Researcher: The target is a Roadblock/LAMTOR2 domain-containing protein from Acidithiobacillaceae, and the binder is a nanobody, numbered sequentially rather than by an antibody scheme.

Target sequence: MSPERFHELTTQLHTASAQVEGTALISTDGAILYQEGETVADAGLIGIAGAAVMRLAEHIGSGLAECPAQEITIRCEKHAALFMPMGPGTLLMVVLPADADTRILAQPIMAFVEPQGAC

Starting nanobody: QVQLAETGGGLVQPGGARTLSCAASESVASILIIGWYRQAPGKPRELVAEIFRDGRLKYGDSLKGRFTISRDNAANTVNLQMNNLAPEDTALYYCNAYLKQGDVYRGYWGQGTQVTVSS

Folding the sequences together gives this model.
């Protein structure tokens, strides 16, 4: 993903929701590639953990519908984080308030994801 | 750490004009993408205008050619000329800058400057 394309993605996220606090594109080995706004203090460690969670979710999704998991939301007391795979070895993390609706972000984000197999 | 400071906001009559200025702590000539967004109360943030390091310009669809963005390298500012202002232009106007720091592309926001168009 180019820097300009990531900027376009973050613009569309802010258009979709006034509640977006921060966005990061993270390599599944934990490298932060792109970051905008307020994210968690240890985004590299969260990226590694998020990648592990997404691998488990892909396994569960394959069992349920023979399709990879498309998203995970983790809600904590003050914040929520939406995770979505963006392509080979990359994961998008979007940080929002704990009560935010993360589902309104799925369509804007899907425009930037490589096509998945048919479900 | 990049700091962005917006100036030039305030109260303006319908049909009036105003210039916003964004001062950056980094050279504006070296920033990959720098520009202006706005957010009215209860509405999502939307693109107003941005300028790329290579000189390309991008404008939001709703502005109908009333707004002009320019980079002033001598003053180290990015300026937004707004003409024929209407009440629907009332919003908090934010500067946004996007640049590479080390191996990470990072986006930064200013605190915003209020523009209010009263009838």
């Amino acid at each position: 993903m180019s820097p300009e394309r990531f900027h376009e993605l973050t613009t569309q996220l802010h258009t979709a929701s006034a509640q977006v606090e921060g966005t990061a594109l993270i390599s599944t080995d934990g490298a932060i590639l792109y970051q905008e706004g307020e994210t968690v203090a240890d985004a590299g460690l969260i990226g590694i953990a998020g990648a592990a969670v997404m691998r488990l979710a892909e396994h569960i999704g394959s069992g349920l519908a023979e399709c990879p998991a498309q998203e995970i939301t983790i809600r904590c007391e003050k914040h929520a984080a939406l995770f979505m795979p963006m392509g080979p070895g990359t994961l998008l993390m979007v940080v929002l308030p704990a009560d935010a609706d993360t589902r309104i972000l799925a369509q804007p984000i899907m425009a930037f994801v490589e096509p998945q197999g048919a479900c | 750490q990049v700091q962005l400071a917006e100036t030039g906001g305030g109260l303006v009559q319908p049909g009036g004009a105003r210039t916003l200025s964004c001062a950056a702590s980094e050279s504006v000539a070296s920033i990959l993408i720098i520009g202006w967004y706005r957010q009215a109360p209860g509405k999502p943030r939307e693109l107003v205008a941005e300028i790329f390091r290579d000189g390309r310009l991008k404008y939001g669809d709703s502005l109908k050619g009333r707004f002009t963005i320019s980079r002033d390298n001598a003053a180290n500012t990015v300026n937004l000329q707004m003409n024929n202002l209407a009440p629907e232009d009332t919003a908090l106007y934010y500067c946004n800058a996007y640049l590479k720091q080390g191996d990470v592309y990072r986006g930064y926001w200013g605190q915003g400057t209020q523009v209010t168009v009263s009838s």

What is the site like?

Modeller: It combines a helix and a neighbouring strand. Binder I33, Y37, E50, F52, R56 and Y98 meet the helix around target P3, E4, F6, H7 and T11, while CDR3 forms backbone hydrogen bonds with target strand residues L33 and Q35. All structures and binding changes here are computed, not measured.

Researcher: In CDR3, N96 grazes target H7, Y105 lies against target P3 and Y34, and both Y105 and G107 bond to the strand. Does N96Q+Y105L+G107A push predicted affinity up or down?

Modeller: Down, sharply. No reliable bound arrangement emerges. The strand pairing may be disrupted, but no single replacement can be blamed.

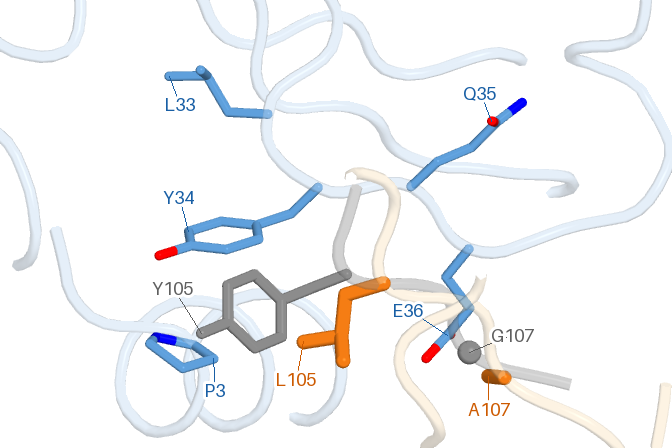
Y105L and G107A near target P3, Y34 and Q35, with old side chains gray, new ones orange and target residues blue. In every panel, a dashed line is a polar contact in that particular model; the discussion ignores those that don't recur across predictions.

Researcher: G107 bonds through its backbone to target Q35. How does G107A alone affect the favourability of binding?

Modeller: It is predicted to fall, and the binder's placement is again uncertain. Glycine allows backbone angles that other residues resist, which may suit this pairing.

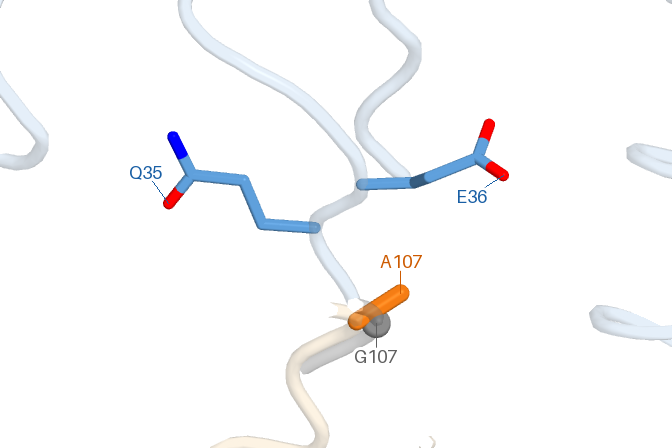
G107A beside target Q35 and E36.

Researcher: F52 in CDR2 rests on target E4. In CDR3, Y98 covers target P3 and F6, and D103 brushes target L33. Would you expect F52K+Y98F+D103E to help engagement?

Modeller: Yes, it should, and this variant becomes the current lead. F98 adds target H7 to its contacts, while K52 and E103 only skim their partners. Losing the hydroxyl may suit the largely nonpolar patch around F98, though this variant cannot assign credit.

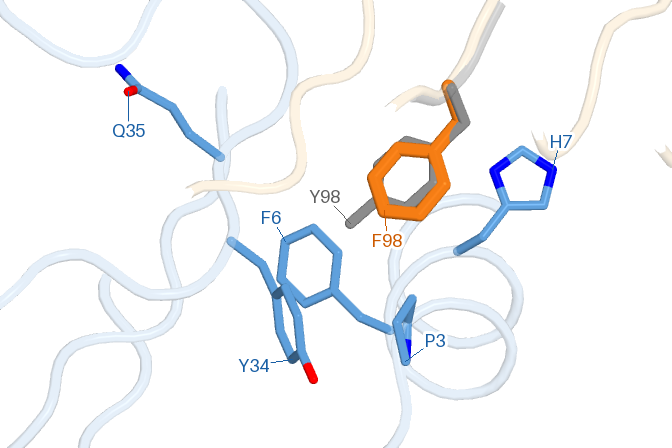
Y98F among target P3, F6 and H7.

Researcher: Along CDR3, V104 touches target I32 and Y34, Y105 touches target P3 and Y34, and R106 hydrogen-bonds to target Q35. Does V104Y+Y105I+R106A improve affinity?

Modeller: No, predicted affinity drops steeply, with no dependable complex. Reshaping three consecutive side chains probably unsettles the segment that pairs with the strand.

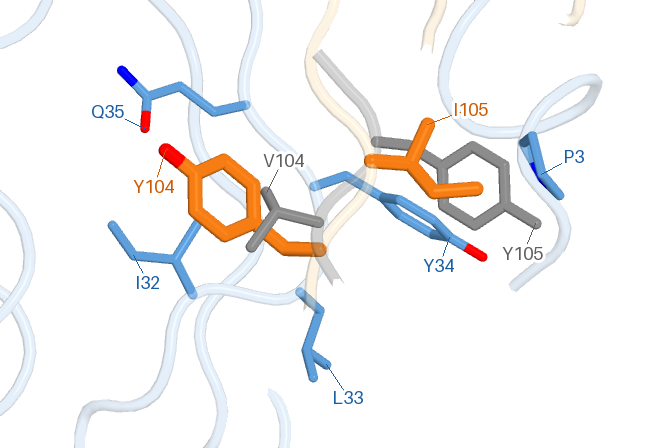
V104Y and Y105I near target P3, I32 and Y34.

Researcher: Does Y105W, enlarging the ring against target P3 and Y34, leave binding unchanged?

Modeller: No, predicted binding goes up, and W105 joins the current lead. It keeps those partners and the backbone bonds to target L33 and Q35. The broader indole plausibly covers the proline and tyrosine rings more fully.

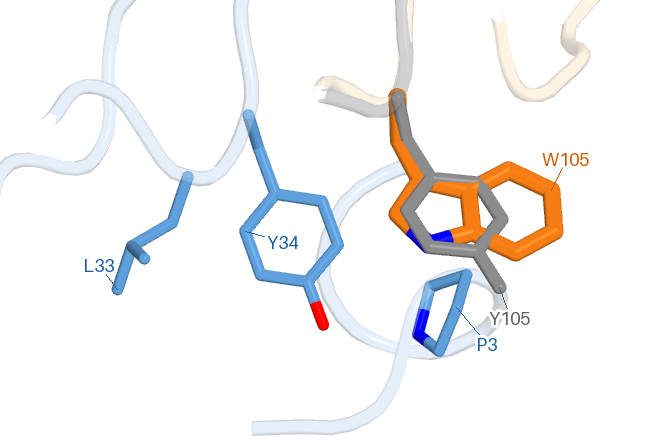
Y105W beside target P3, L33 and Y34.

Researcher: F98 sits on target P3, F6 and H7, while I31 in CDR1 and L99 in CDR3 have no lasting contact. Which way does I31M+F98L+L99I move affinity?

Modeller: Down, in the prediction. M31 and I99 stay uninvolved, and L98 trades target F6 for Y34. Binder N96 gains a hydrogen bond to target H7, but Y37 and E50 lose theirs to target T11 and H7 respectively. The binder may sit differently on the helix without the flat ring.

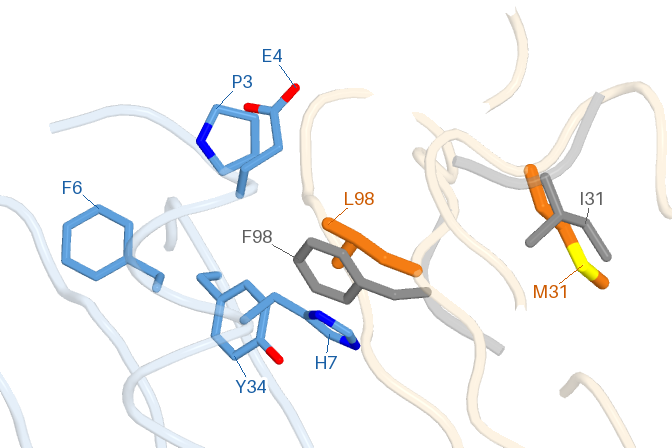
F98L and I31M with target P3, F6, H7 and Y34.

Researcher: L32 in CDR1 skims target P3 and E4, W105 covers target P3 and Y34, and G107 pairs with target Q35. What does L32H+W105F+G107N do to the favourability of binding?

Modeller: Computed favourability falls a long way. H32 hydrogen-bonds to target E4, and N107 adds bonds to target T10 and G37. However, F105 loses the backbone bond to target L33, and binder Y37 and E50 lose bonds to the helix. The new polar contacts seem a poor exchange for the old.

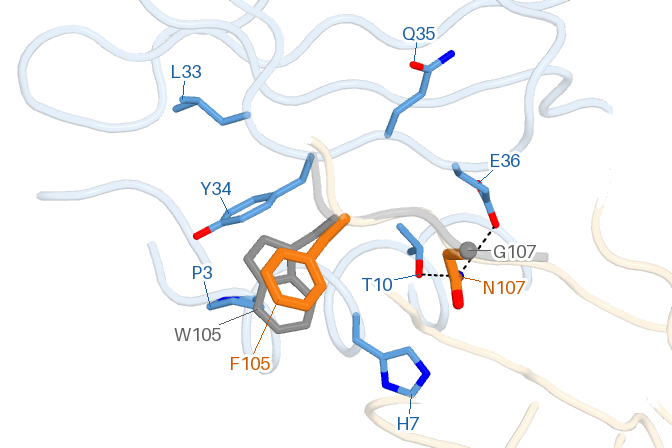
W105F and G107N near target P3, T10, Y34 and Q35.

Researcher: Take L32 and G107 again, along with F98 on target P3, F6 and H7. Should L32I+F98Y+G107N help engagement?

Modeller: No, it is expected to hinder it severely, and no convincing placement remains. Losing the glycine is a plausible contributor, given G107A, but the other replacements may matter too.

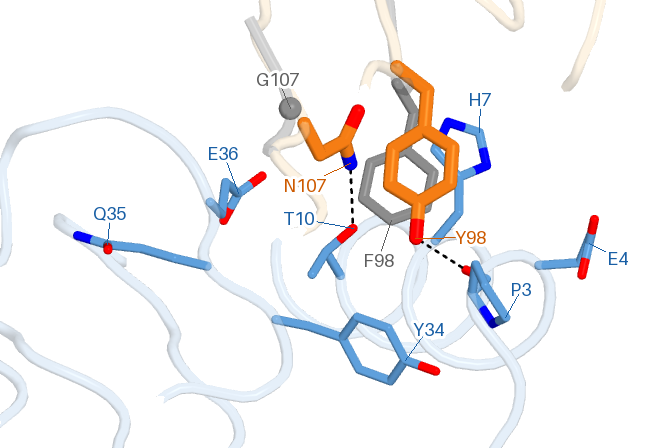
F98Y and G107N near target P3, H7, T10 and Q35.

Researcher: E103 makes only glancing contact with target L33. Does reverting it with E103D improve affinity?

Modeller: No, predicted affinity is about steady, and the current lead keeps E103. D103 just brushes target I32 and L33. The length of this peripheral acid appears unimportant, so it probably contributed little to the earlier gain.

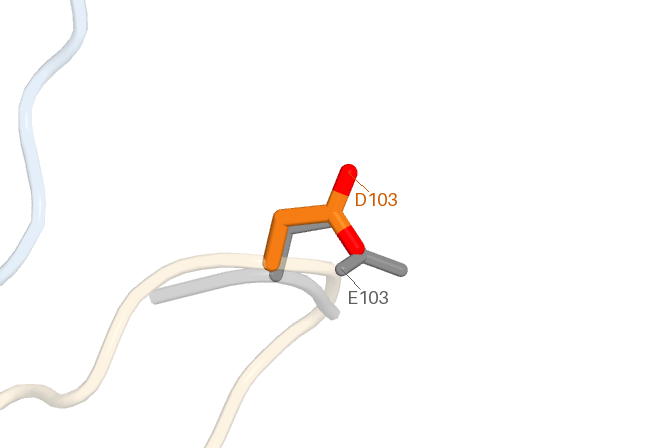
E103D, with no target residue close enough to be drawn.

Researcher: E50 in CDR2 hydrogen-bonds to target H7, R106 does so to target Q35, and W105 lies on target P3 and Y34. Does E50L+W105F+R106Q leave binding unchanged?

Modeller: No, modelled binding weakens greatly. L50 loses steady contact, Q106 rests on target Q35 without the bond, and F105 keeps the same partners with a smaller ring. Leucine cannot hydrogen-bond to histidine, so lost polar pairing may compound reduced coverage.

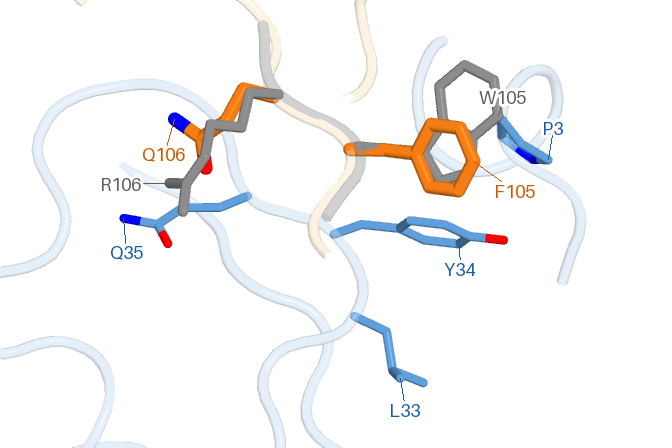
W105F and R106Q beside target P3, Y34 and Q35.

Researcher: L32 lies at the edge of target P3 and E4, F98 covers the helix, and R106 bonds to target Q35. Does L32D+F98Y+R106I send affinity up or down?

Modeller: Far down, by prediction, leaving no trustworthy contacts to inspect. An aspartate near target E4 could be repelled, although that is only one possible cause.

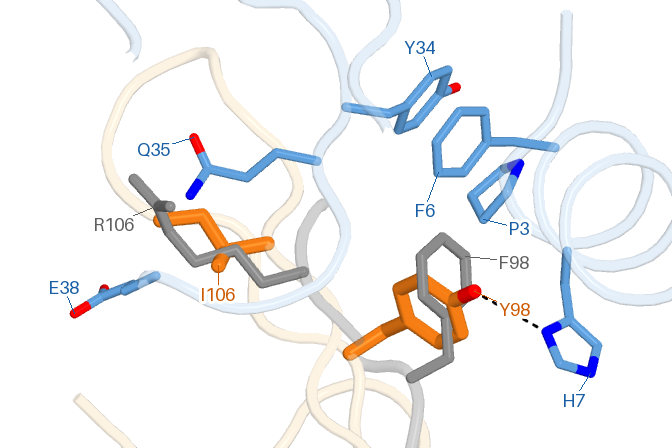
F98Y and R106I near target P3, F6, H7 and Q35.

Researcher: How is the favourability of binding affected by F98Y alone, which restores the hydroxyl on the ring facing target P3, F6 and H7?

Modeller: It goes down in the model. Y98 touches the same three residues, so the contacts don't explain the loss. Partly burying a hydroxyl without a bonding partner may be costly, and the result supports a role for F98 in the earlier gain.

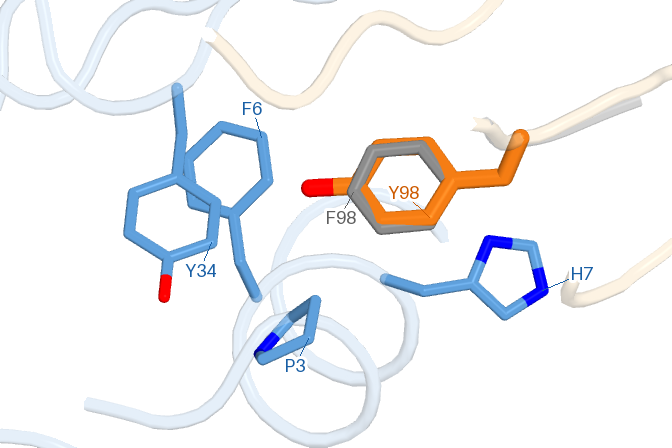
F98Y among target P3, F6, H7 and Y34.

Researcher: K52 scarcely reaches target E4, F98 has those three helix contacts, and G107 pairs with target Q35. Would you expect K52R+F98V+G107R to help engagement?

Modeller: No, it should hinder it. R52 remains marginal, while R107 gains a salt bridge to target E36 and hydrogen bonds to target H7, T10 and T11. V98 retains only target H7. The added bonds apparently cannot make up for losing the ring and the glycine together.

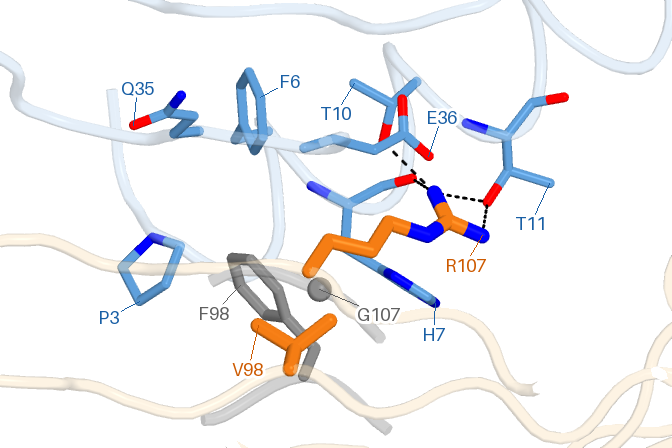
G107R and F98V with target F6, H7, T10, T11 and E36.

Researcher: R106 hydrogen-bonds to target Q35. Does R106H improve affinity?

Modeller: No, predicted affinity drops. H106 touches target Q35 without bonding, and binder Y37 loses its hydrogen bond to target H7. The rigid ring may fit awkwardly here and disturb contacts farther away.

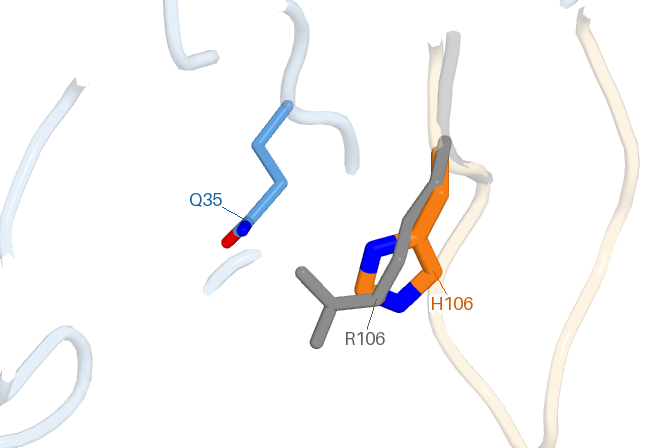
R106H beside target Q35.

Researcher: W105 spans target P3 and Y34 while its backbone pairs with the strand. Is binding unchanged by W105V?

Modeller: No, computed binding falls heavily, and the binder has no well-defined position. Valine is probably too small to bridge helix and strand, suggesting that the backbone pairing needs side-chain support.

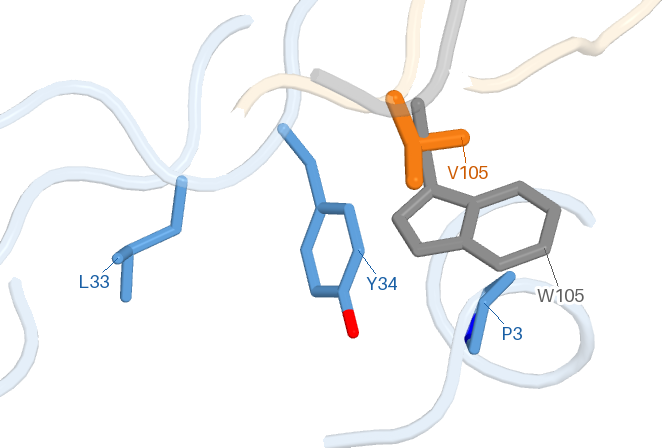
W105V near target P3, L33 and Y34.

Researcher: V28 and A29 in CDR1 have no consistent target contact, and E103 grazes target L33. Does V28I+A29L+E103D raise or lower affinity?

Modeller: Neither, it seems from the prediction, so the current lead stands. I28 and L29 still make no steady contact, and D103 remains peripheral. Extra hydrophobic bulk presumably offers little where it does not reach the target.

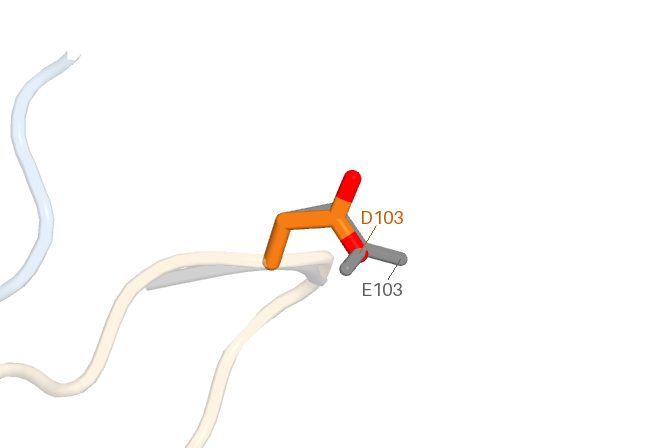
E103D, with no target residue near enough to appear.

Researcher: K52 skims target E4, V104 rests on target I32 and Y34, and R106 bonds to target Q35. How does K52F+V104T+R106T affect the favourability of binding?

Modeller: It is predicted to rise, making this the current lead. Restored F52 lies against target E4. T104 keeps valine's contacts, adds target Q35 and hydrogen-bonds to the backbone of target I32. Threonine offers valine's shape with a hydroxyl, which may suit a strand edge, though the three effects are not separated. T106 simply touches target Q35, so arginine's bond appears dispensable in this combination.

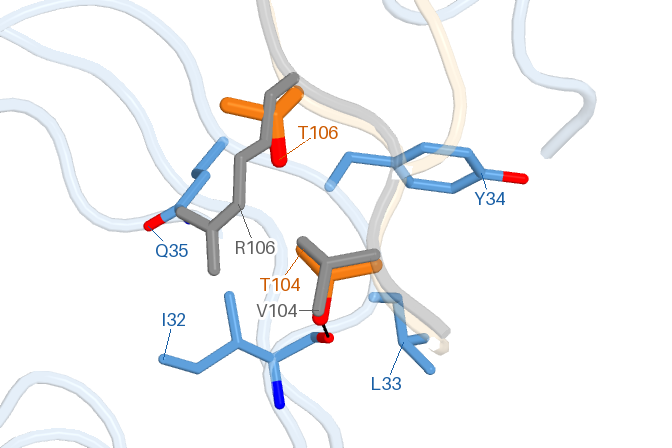
V104T and R106T along target I32, L33, Y34 and Q35.

Researcher: R56 in CDR2 forms a salt bridge with target E4, while F98 and W105 together cover target P3, F6, H7 and Y34. Should R56K+F98R+W105L help engagement?

Modeller: No, it is expected to hinder it badly. K56 loses the bridge, R98 bonds to target T10 instead of covering the patch, and L105 exchanges target P3 for F6. Binder Y37 loses its helix hydrogen bonds and meets target H14. Removing both rings and the bridge probably lets the binder slip along the helix.

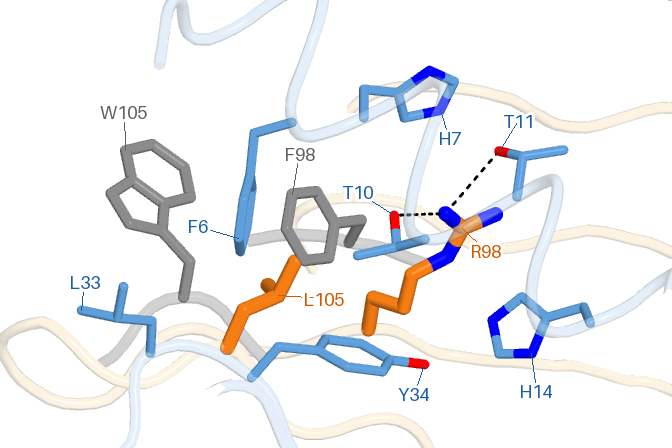
W105L and F98R near target F6, H7, T10 and Y34.

Researcher: T104 bonds to the backbone of target I32 and nestles against target I32, Y34 and Q35. Does T104W improve affinity?

Modeller: No, predicted affinity drops greatly. W104 loses the hydrogen bond and touches only target Q35. The indole seems too bulky to sit where valine and threonine fit.

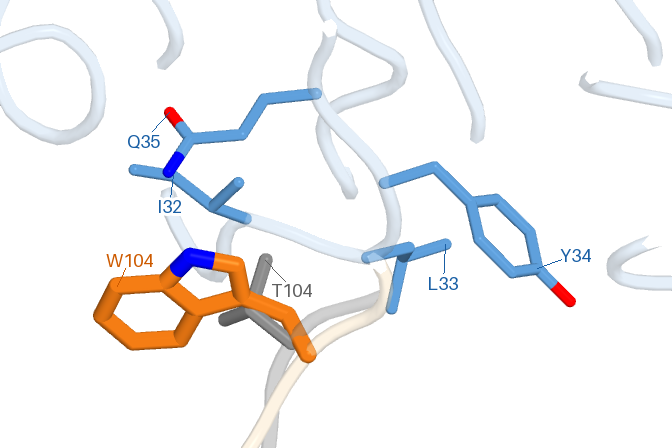
T104W beside target I32, L33, Y34 and Q35.

Researcher: Which design is best overall?

Modeller: The one carrying Y98F+D103E+V104T+Y105W+R106T, with position 52 back to phenylalanine. It is predicted to bind far better than the start, and its interface is modelled with confidence.

Final sequence: QVQLAETGGGLVQPGGARTLSCAASESVASILIIGWYRQAPGKPRELVAEIFRDGRLKYGDSLKGRFTISRDNAANTVNLQMNNLAPEDTALYYCNAFLKQGETWTGYWGQGTQVTVSS

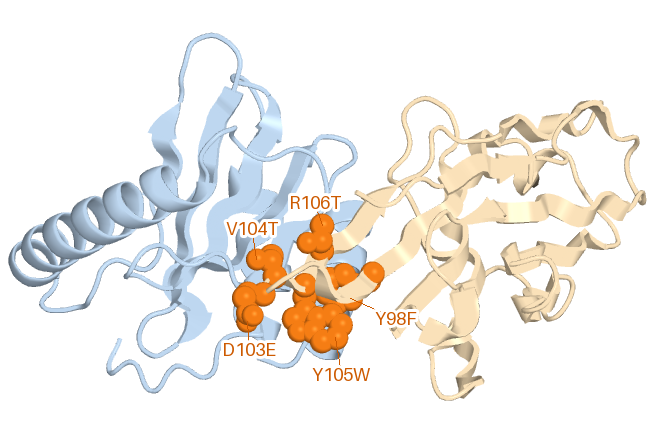
The final complex, with the target pale blue, the binder pale orange and side chains that differ from the start as orange spheres.

Researcher: What does this target want from a binder?

Modeller: The predictions favour a CDR3 that pairs with the target strand through the backbones of 105 and 107 while covering target P3, F6 and Y34 with aromatic rings. Single replacements support phenylalanine at 98, tryptophan at 105, glycine at 107 and a compact residue at 104. Threonines at 104 and 106 are favoured as a set with F52.

Around that core, the best design keeps binder Y37 and E50 as hydrogen-bond partners for target H7, with I33, F52 and positively charged R56 around target E4. Framework P44 meets target T15, and framework W109 bonds to target E36. None of these supporting positions is tested alone, while the changes tried at binder 28, 29 and 103 matter little.

The predictions argue against shrinking 105, adding a hydroxyl at 98, placing a large ring at 104 or histidine at 106, and giving 107 a side chain. Variants that gain hydrogen bonds while giving up the aromatic cover or the glycine still fare worse.